The target is UPF0122 protein A6P36_03610, from unclassified Candidatus Arthromitus.

Target sequence: MDKKDLENRNQIILLIDVYGELLTEKQKRILELYFFDDLSLVEISKINNSSRQSILYSINKSIDQLKIFEEKMKILEKDRELKTKKEILLKKLSECLDYDSNCELYNFIENM

Starting nanobody, numbered sequentially along the chain: EVQLVESGGGLVQAGGSLRLSCVASGIISRYNLMAWYRQPPGNERDWVATIADSNTFDADSVKGRFTVSRDNAKNTLYLQMNSLEPEDTATYYCWDNINKIWGQGTLVTVSS

Co-folded model of the target and the binder:
Amino acid sequence: MDKKDLENRNQIILLIDVYGELLTEKQKRILELYFFDDLSLVEISKINNSSRQSILYSINKSIDQLKIFEEKMKILEKDRELKTKKEILLKKLSECLDYDSNCELYNFIENM
Amino acid sequence: EVQLVESGGGLVQAGGSLRLSCVASGIISRYNLMAWYRQPPGNERDWVATIADSNTFDADSVKGRFTVSRDNAKNTLYLQMNSLEPEDTATYYCWDNINKIWGQGTLVTVSS
């Protein structure tokens, strides 16, 4: 698995974690079997008594729906922005305030 | 622990309007994804609308007719339902995605 495929898989897993409940129960189960349980399309098709093509279609449709949710809701985008702002703030604090004397403030920011 | 209580359901004529409320017993971050679902009699629970921060996204079946909103000071999620149709008859549920909890539901019946 090359780097692009791994990053794409990790992105899809994040989308399932945030938005998966907004899909139908059938869609969510098929995604969980494929991405979390690492079942092949053939194995999933046997469990669902469906063709391999039908399972692949369901997976691709569900991924497209998850991407539309992120496009509209931007939860992952905003989470990344917050993480970046926290890192910048902590770096600026470390230039002015030592950690040992301000441990509670540093802990508060990291746990925001 | 967070609990969700829906209210505002009832009997309404086709073409009418209702406003559903979902009050949370604990603090809910404005960045938390909250959603409305509905379960028509004898059917699976279907996604209706979502809100996170100021971003919203609605199912095609209710687009332009339903509006989701929230009042952070009251820890309350709203669903304004306009131009109601008999097909909108269902028990409506509030969903908190971070805590993975459902409300008890409120019944909406739309008569022709």

All structures and binding outcomes here are predicted by computation, and none has been measured.

Q: What does Ala52Trp/Thr56Trp/Trp95His do to the starting nanobody?

A: The modelled interface deteriorates, and the variant cannot be placed reliably. In CDR2, Ala52 sits against target Ile75 and Thr56 grazes target Lys72 and Met73, while CDR3's Trp95 rests on target Glu21. The new tryptophans may be too bulky, but no mutation can be singled out.

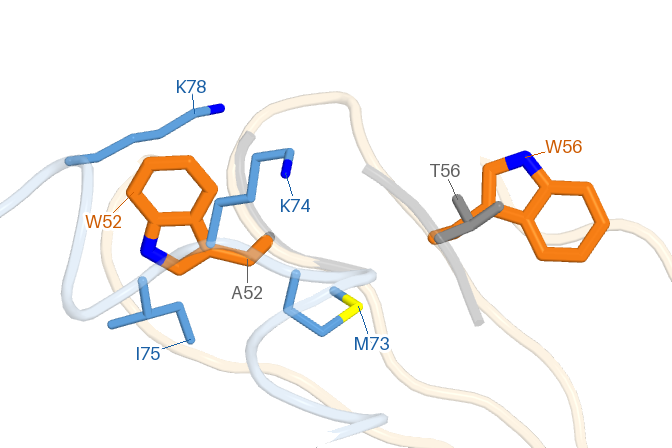
Ala52Trp and Thr56Trp, laid onto the earlier design's pose near target Met73, Lys74, Ile75 and Lys78, with old side chains gray, new ones orange and target residues blue. Here and below, any dashes link polar atoms that lie close in one sampled model; the discussion ignores those that don't recur across predictions.

Q: How does Tyr31Asn/Phe57Val/Trp95Ala compare with the start?

A: It improves the modelled interface and becomes the best design so far. In CDR1, Asn31 brushes target Ile75 and Lys78, where tyrosine made no lasting contact. CDR2's Val57 keeps target Phe69 and Lys72 but trades Ile68 for Met73. Ala95 gives up target Glu21, which now forms a salt bridge with binder Lys100. Some packing and a hydrogen bond from binder Asn97 are lost. The new charge pair may outweigh these losses, but the mutations share the credit.

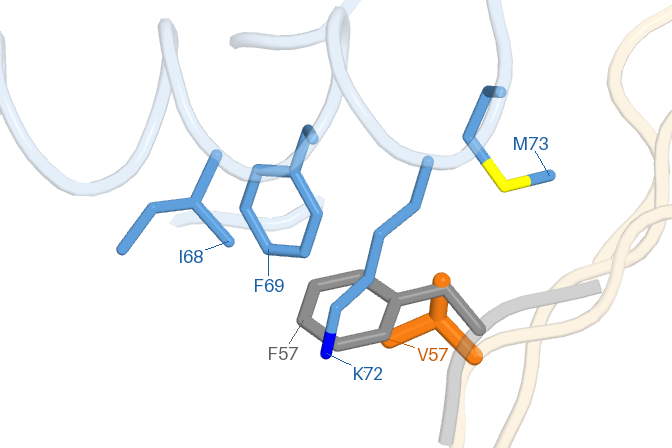
Phe57Val beside target Ile68, Phe69, Lys72 and Met73.

Q: What happens when Asp53Ser/Asn55Gln/Lys100His is added?

A: The modelled interface deteriorates sharply, leaving no dependable pose. Binder Asp53 and Lys100 form salt bridges with target Lys78 and Glu21, and CDR2's Asn55 hydrogen-bonds to the backbone of target Lys72 and Met73. Removing both charges while lengthening that amide probably disturbs too many anchors at once.

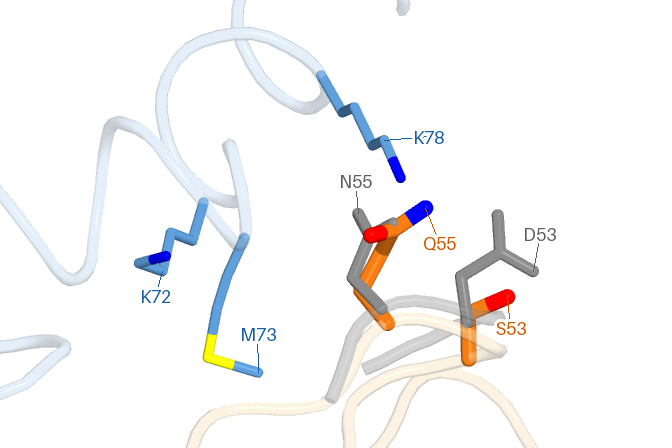
Asn55Gln and Asp53Ser near target Lys72, Met73 and Lys78.

Q: And Thr50Asn/Asp53Trp/Lys100Arg?

A: Here the modelled interface deteriorates, with no trustworthy placement. Arginine keeps the charge at binder position 100, but tryptophan cannot replace Asp53's salt bridge, and asparagine is more polar than the CDR2 threonine lying against target Leu22. Either of those could be costly.

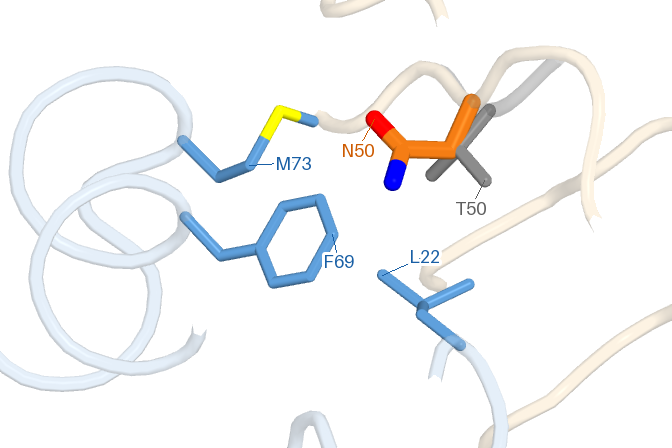
Thr50Asn near target Leu22, Phe69 and Met73.

Q: What does Thr50Ile do alone?

A: The modelled interface improves greatly, making this the best design so far. Threonine packed only against target Leu22, whereas isoleucine also reaches Phe69 and Met73. Replacing a hydroxyl with hydrocarbon seems to fill this hydrophobic patch better. Binder Val57 loses target Phe69, but binder Asn31 settles against target Ile75 and hydrogen-bonds to its backbone and to Asp79.

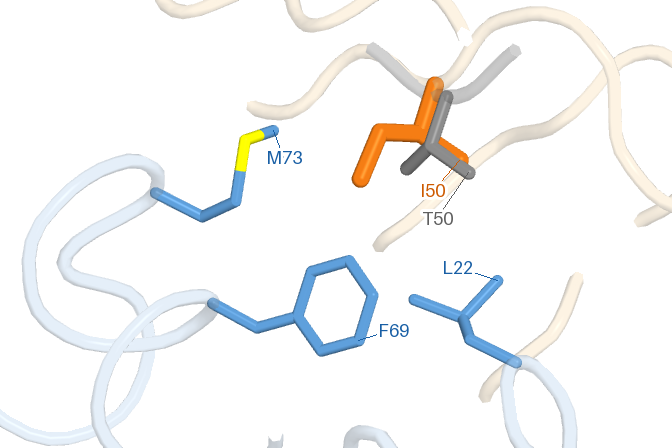
Thr50Ile with target Leu22, Phe69 and Met73.

Q: How does Asp53Glu/Asn55Tyr fare?

A: A large deterioration of the modelled interface follows. Glu53 preserves the salt bridge to target Lys78. Tyr55 lies against target Lys72 and Met73 but lacks asparagine's hydrogen bond to the Met73 backbone. Binder Lys100 gains a bond to the backbone of target Asp17, while binder Asn31 loses its hold on target Ile75 and Asp79, suggesting that the larger side chains shift the fit.

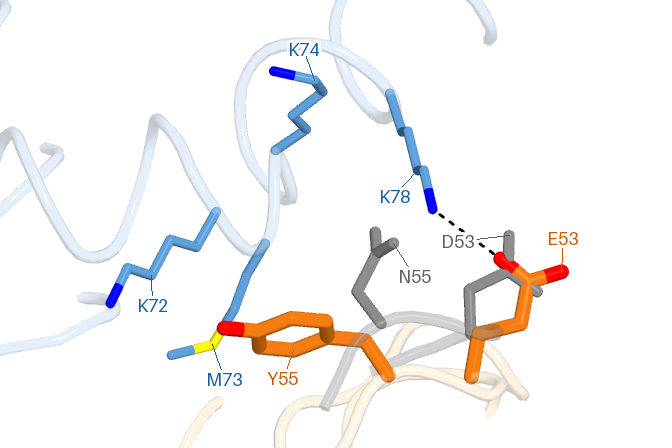
Asn55Tyr and Asp53Glu near target Lys72, Met73, Lys74 and Lys78.

Q: What comes of Asn31Phe/Asn55Leu?

A: The modelled interface deteriorates. Neither new side chain can make asparagine's hydrogen bonds, a likely reason. Phe31 only skims target Ile75 and Lys78, and Leu55 keeps just the packing on target Met73. Binder Ala52 also leaves target Ile75, and binder Lys100 trades its salt bridge for a bond to the backbone of target Asp17.

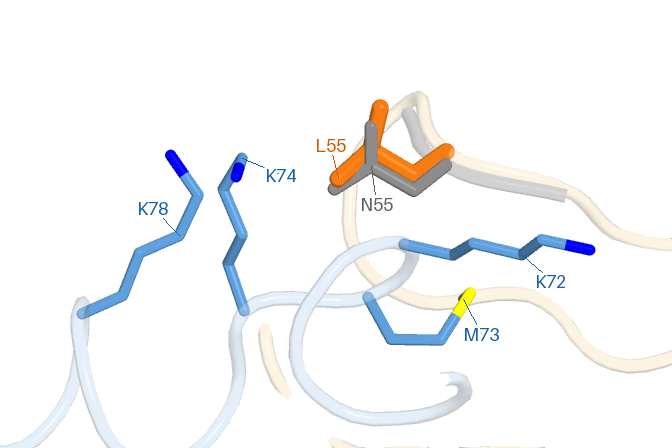
Asn55Leu near target Lys72, Met73, Lys74 and Lys78.

Q: What is the effect of Asn97Gly?

A: The modelled interface deteriorates severely, and no convincing pose emerges. This CDR3 asparagine makes only glancing contact with target Glu21 and Leu22, so contacts do not explain the result. Glycine's flexibility may unsettle the loop.

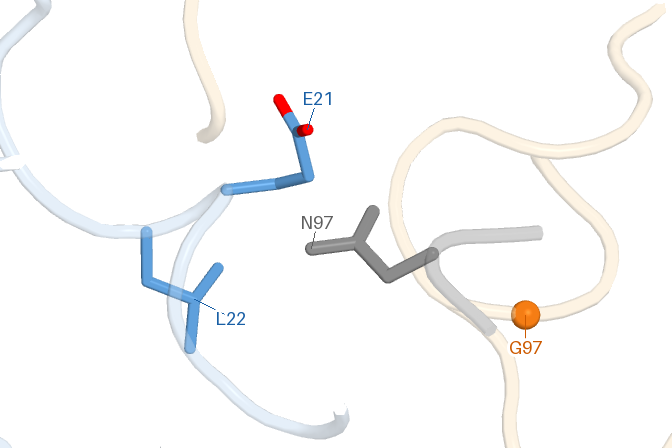
Asn97Gly near target Glu21 and Leu22.

Q: Where does Leu33Phe/Ile51Leu/Ile98Val lead?

A: To a deterioration of the modelled interface. In CDR1, Phe33 retains target Tyr19 and Ile75 and adds Val18, which CDR3's shortened Val98 no longer holds. Binder position 51 stays marginal, beside target Met73. Binder Arg30 gains a salt bridge to target Asp79, but binder Asn31 loses its bond to the backbone of target Ile75. The gains apparently fail to cover the losses.

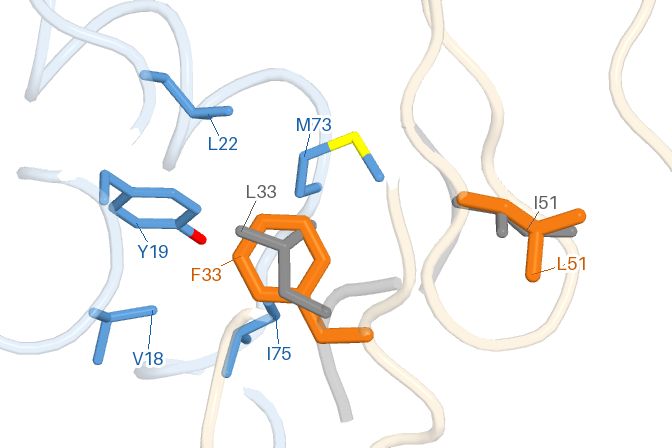
Leu33Phe and Ile51Leu near target Val18, Tyr19, Leu22, Met73 and Ile75.

Q: What about Ile50Thr/Ala52Val?

A: The modelled interface deteriorates heavily, and the binder has no reliable position. Restoring threonine undoes the earlier gain at the target's Leu22, Phe69 and Met73 patch. Valine may also crowd target Ile75, though its own effect is not isolated.

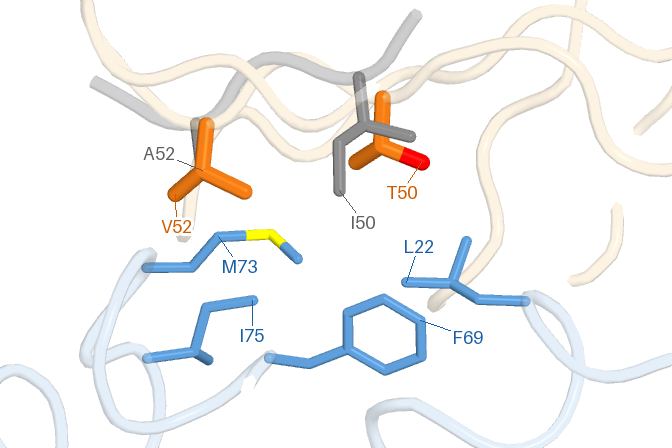
Ile50Thr and Ala52Val near target Leu22, Phe69, Met73 and Ile75.

Q: What does Ile50Asn change?

A: It makes the modelled interface deteriorate steeply. Asparagine still meets target Leu22 and Met73 but misses Phe69, and binder Asn31 loses its contacts with target Ile75 and Asp79. Although close to isoleucine in size, a polar amide seems poorly suited to this greasy patch.

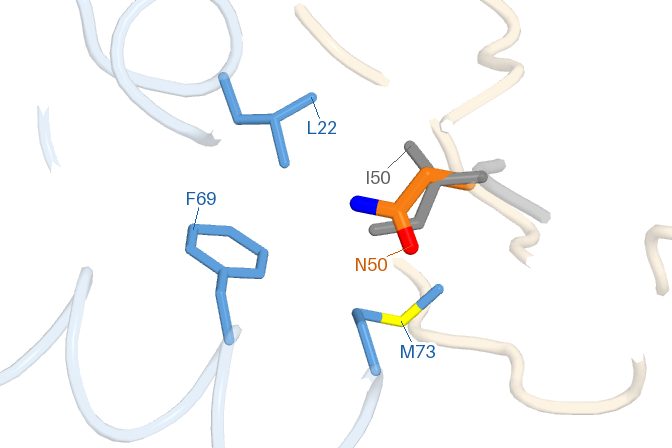
Ile50Asn with target Leu22, Phe69 and Met73.

Q: How does Ile51Val/Asn55Ser perform?

A: The modelled interface deteriorates. Val51, like isoleucine, hardly meets target Met73. Ser55 packs against that residue but no longer bonds to its backbone, perhaps being too short. Binder Leu33 gains target Val18, while framework Trp47 loses a hydrogen bond to the backbone of target Leu22.

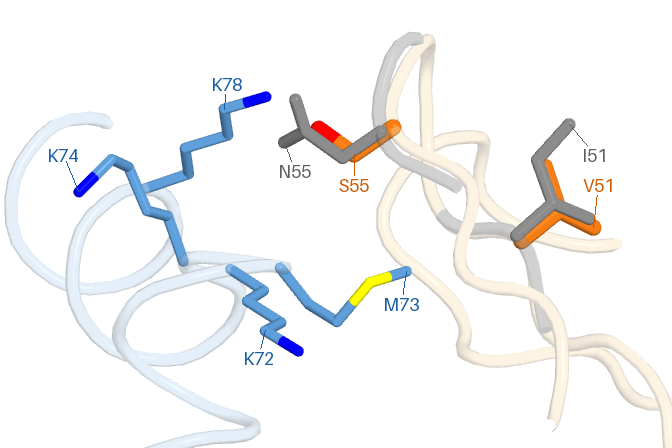
Asn55Ser and Ile51Val near target Lys72, Met73, Lys74 and Lys78.

Q: What follows from Val57Met/Asn97Ala?

A: The modelled interface improves, and both mutations join the best design so far. Valine touched target Lys72 and Met73, whereas the longer, flexible methionine packs against Lys72 and Phe69. Ala97 only brushes target Glu21. Reaching the aromatic ring may help, though neither mutation is tested alone. Evidently binder position 97 can do without an amide, which fits the idea that glycine's problem was flexibility.

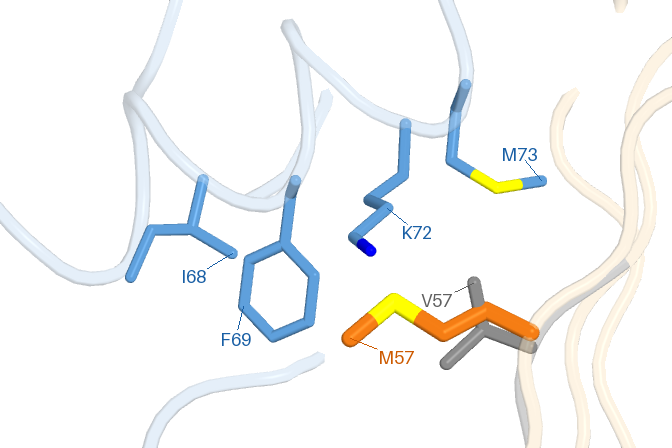
Val57Met beside target Ile68, Phe69, Lys72 and Met73.

Q: What does Lys100His do by itself?

A: The modelled interface holds about level, so lysine stays. In CDR3, lysine pairs with target Glu21 but also lies near the like-charged target Lys28. Histidine keeps the packing on Glu21 and hydrogen-bonds to it, so the lost salt bridge may be offset by reduced repulsion.

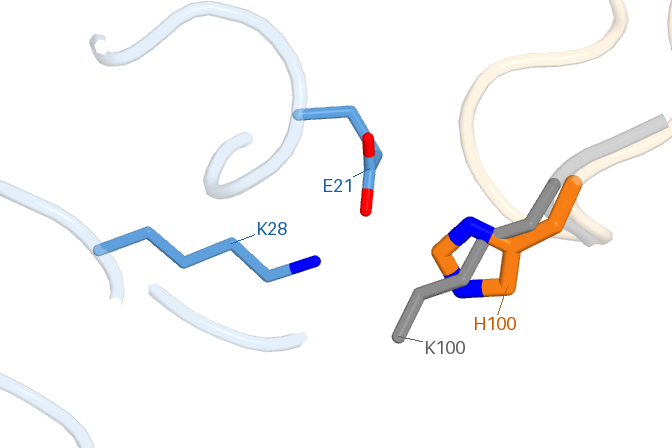
Lys100His near target Glu21 and Lys28.

Q: How does Leu33Met/Ile98Phe turn out?

A: The modelled interface deteriorates. Met33 keeps leucine's contacts with target Tyr19, Leu22 and Ile75, while Phe98 moves from target Val18 to Asp17, a less natural partner for a hydrophobic ring. Binder Asn31 loses target Ile75 and binder Ile50 loses target Phe69, suggesting a wider shift.

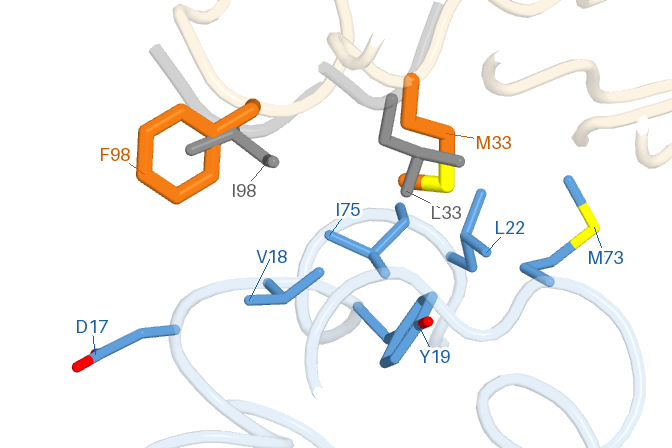
Leu33Met and Ile98Phe near target Asp17, Val18, Tyr19, Leu22 and Ile75.

Q: What happens with Ile50Arg?

A: The modelled interface deteriorates drastically, with no credible pose. A long, charged side chain is probably hard to bury where isoleucine nestles among target Leu22, Phe69 and Met73.

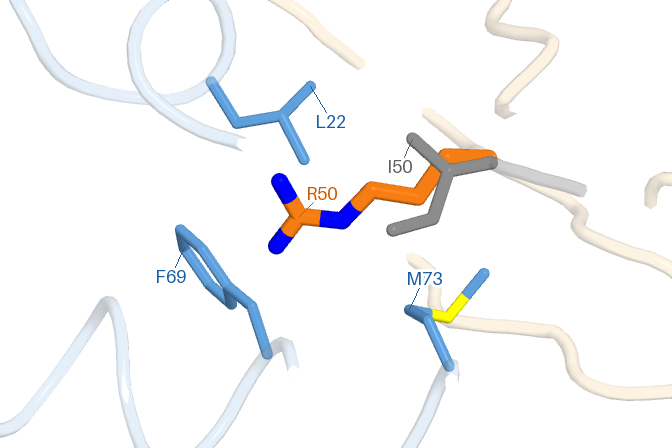
Ile50Arg near target Leu22, Phe69 and Met73.

Q: What is the result of Leu33Ile/Ala52Asn?

A: The modelled interface deteriorates by a wide margin. Ile33 keeps target Tyr19 and Ile75 but misses Leu22. Asn52 leaves target Ile75 to pack against Met73 and bond to its backbone. Binder Asn31 also loses target Ile75, and binder Ile98 loses target Val18. The new hydrogen bond seems a poor exchange for that packing.

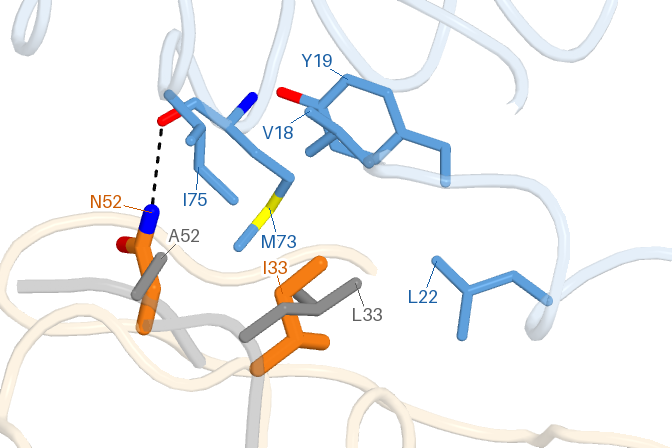
Leu33Ile and Ala52Asn near target Val18, Tyr19, Leu22, Met73 and Ile75.

Q: Which design is best overall?

A: The one carrying Tyr31Asn/Thr50Ile/Phe57Met/Trp95Ala/Asn97Ala. Its modelled interface is greatly improved over the start and is predicted with confidence.

Final sequence: EVQLVESGGGLVQAGGSLRLSCVASGIISRNNLMAWYRQPPGNERDWVAIIADSNTMDADSVKGRFTVSRDNAKNTLYLQMNSLEPEDTATYYCADAINKIWGQGTLVTVSS

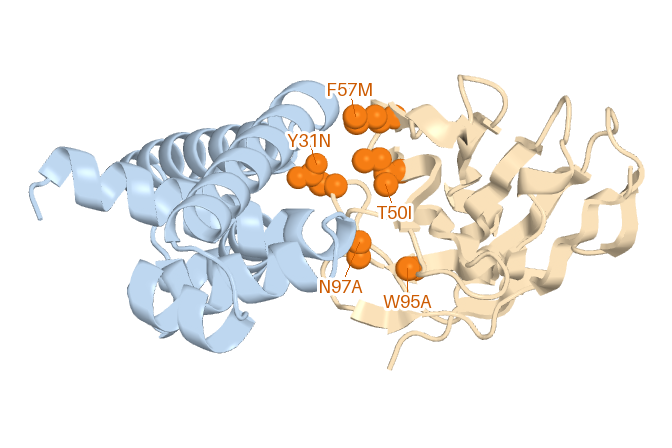
The whole final complex, with the target pale blue, the binder pale orange and side chains that differ from the start as orange spheres.

Q: What does this target want from a binder?

A: The predictions favor a hydrophobic center, with the clearest evidence for isoleucine at binder position 50 against target Leu22, Phe69 and Met73. Around it, binder Trp47 covers target Leu22 and Phe69, Met57 reaches Phe69 and Lys72, Leu33 meets Tyr19, Leu22 and Ile75, a small Ala52 fits against Ile75, and Ile98 covers Val18.

At the edges they favor well-placed polar groups. Binder Asn31 bonds to target Asp79 and the Ile75 backbone, Asn55 to the Met73 backbone, and framework Tyr37 and Trp47 to the backbone of Glu21 and Leu22. Binder Asp53 pairs with target Lys78, and lysine or histidine at binder position 100 serves target Glu21.

The predictions argue against polar or charged side chains at binder position 50 and glycine at 97. Variants that enlarge Ala52 or replace Leu33, Asp53, Asn55 or Ile98 also fare worse, but each carries other mutations, so those cautions are less certain.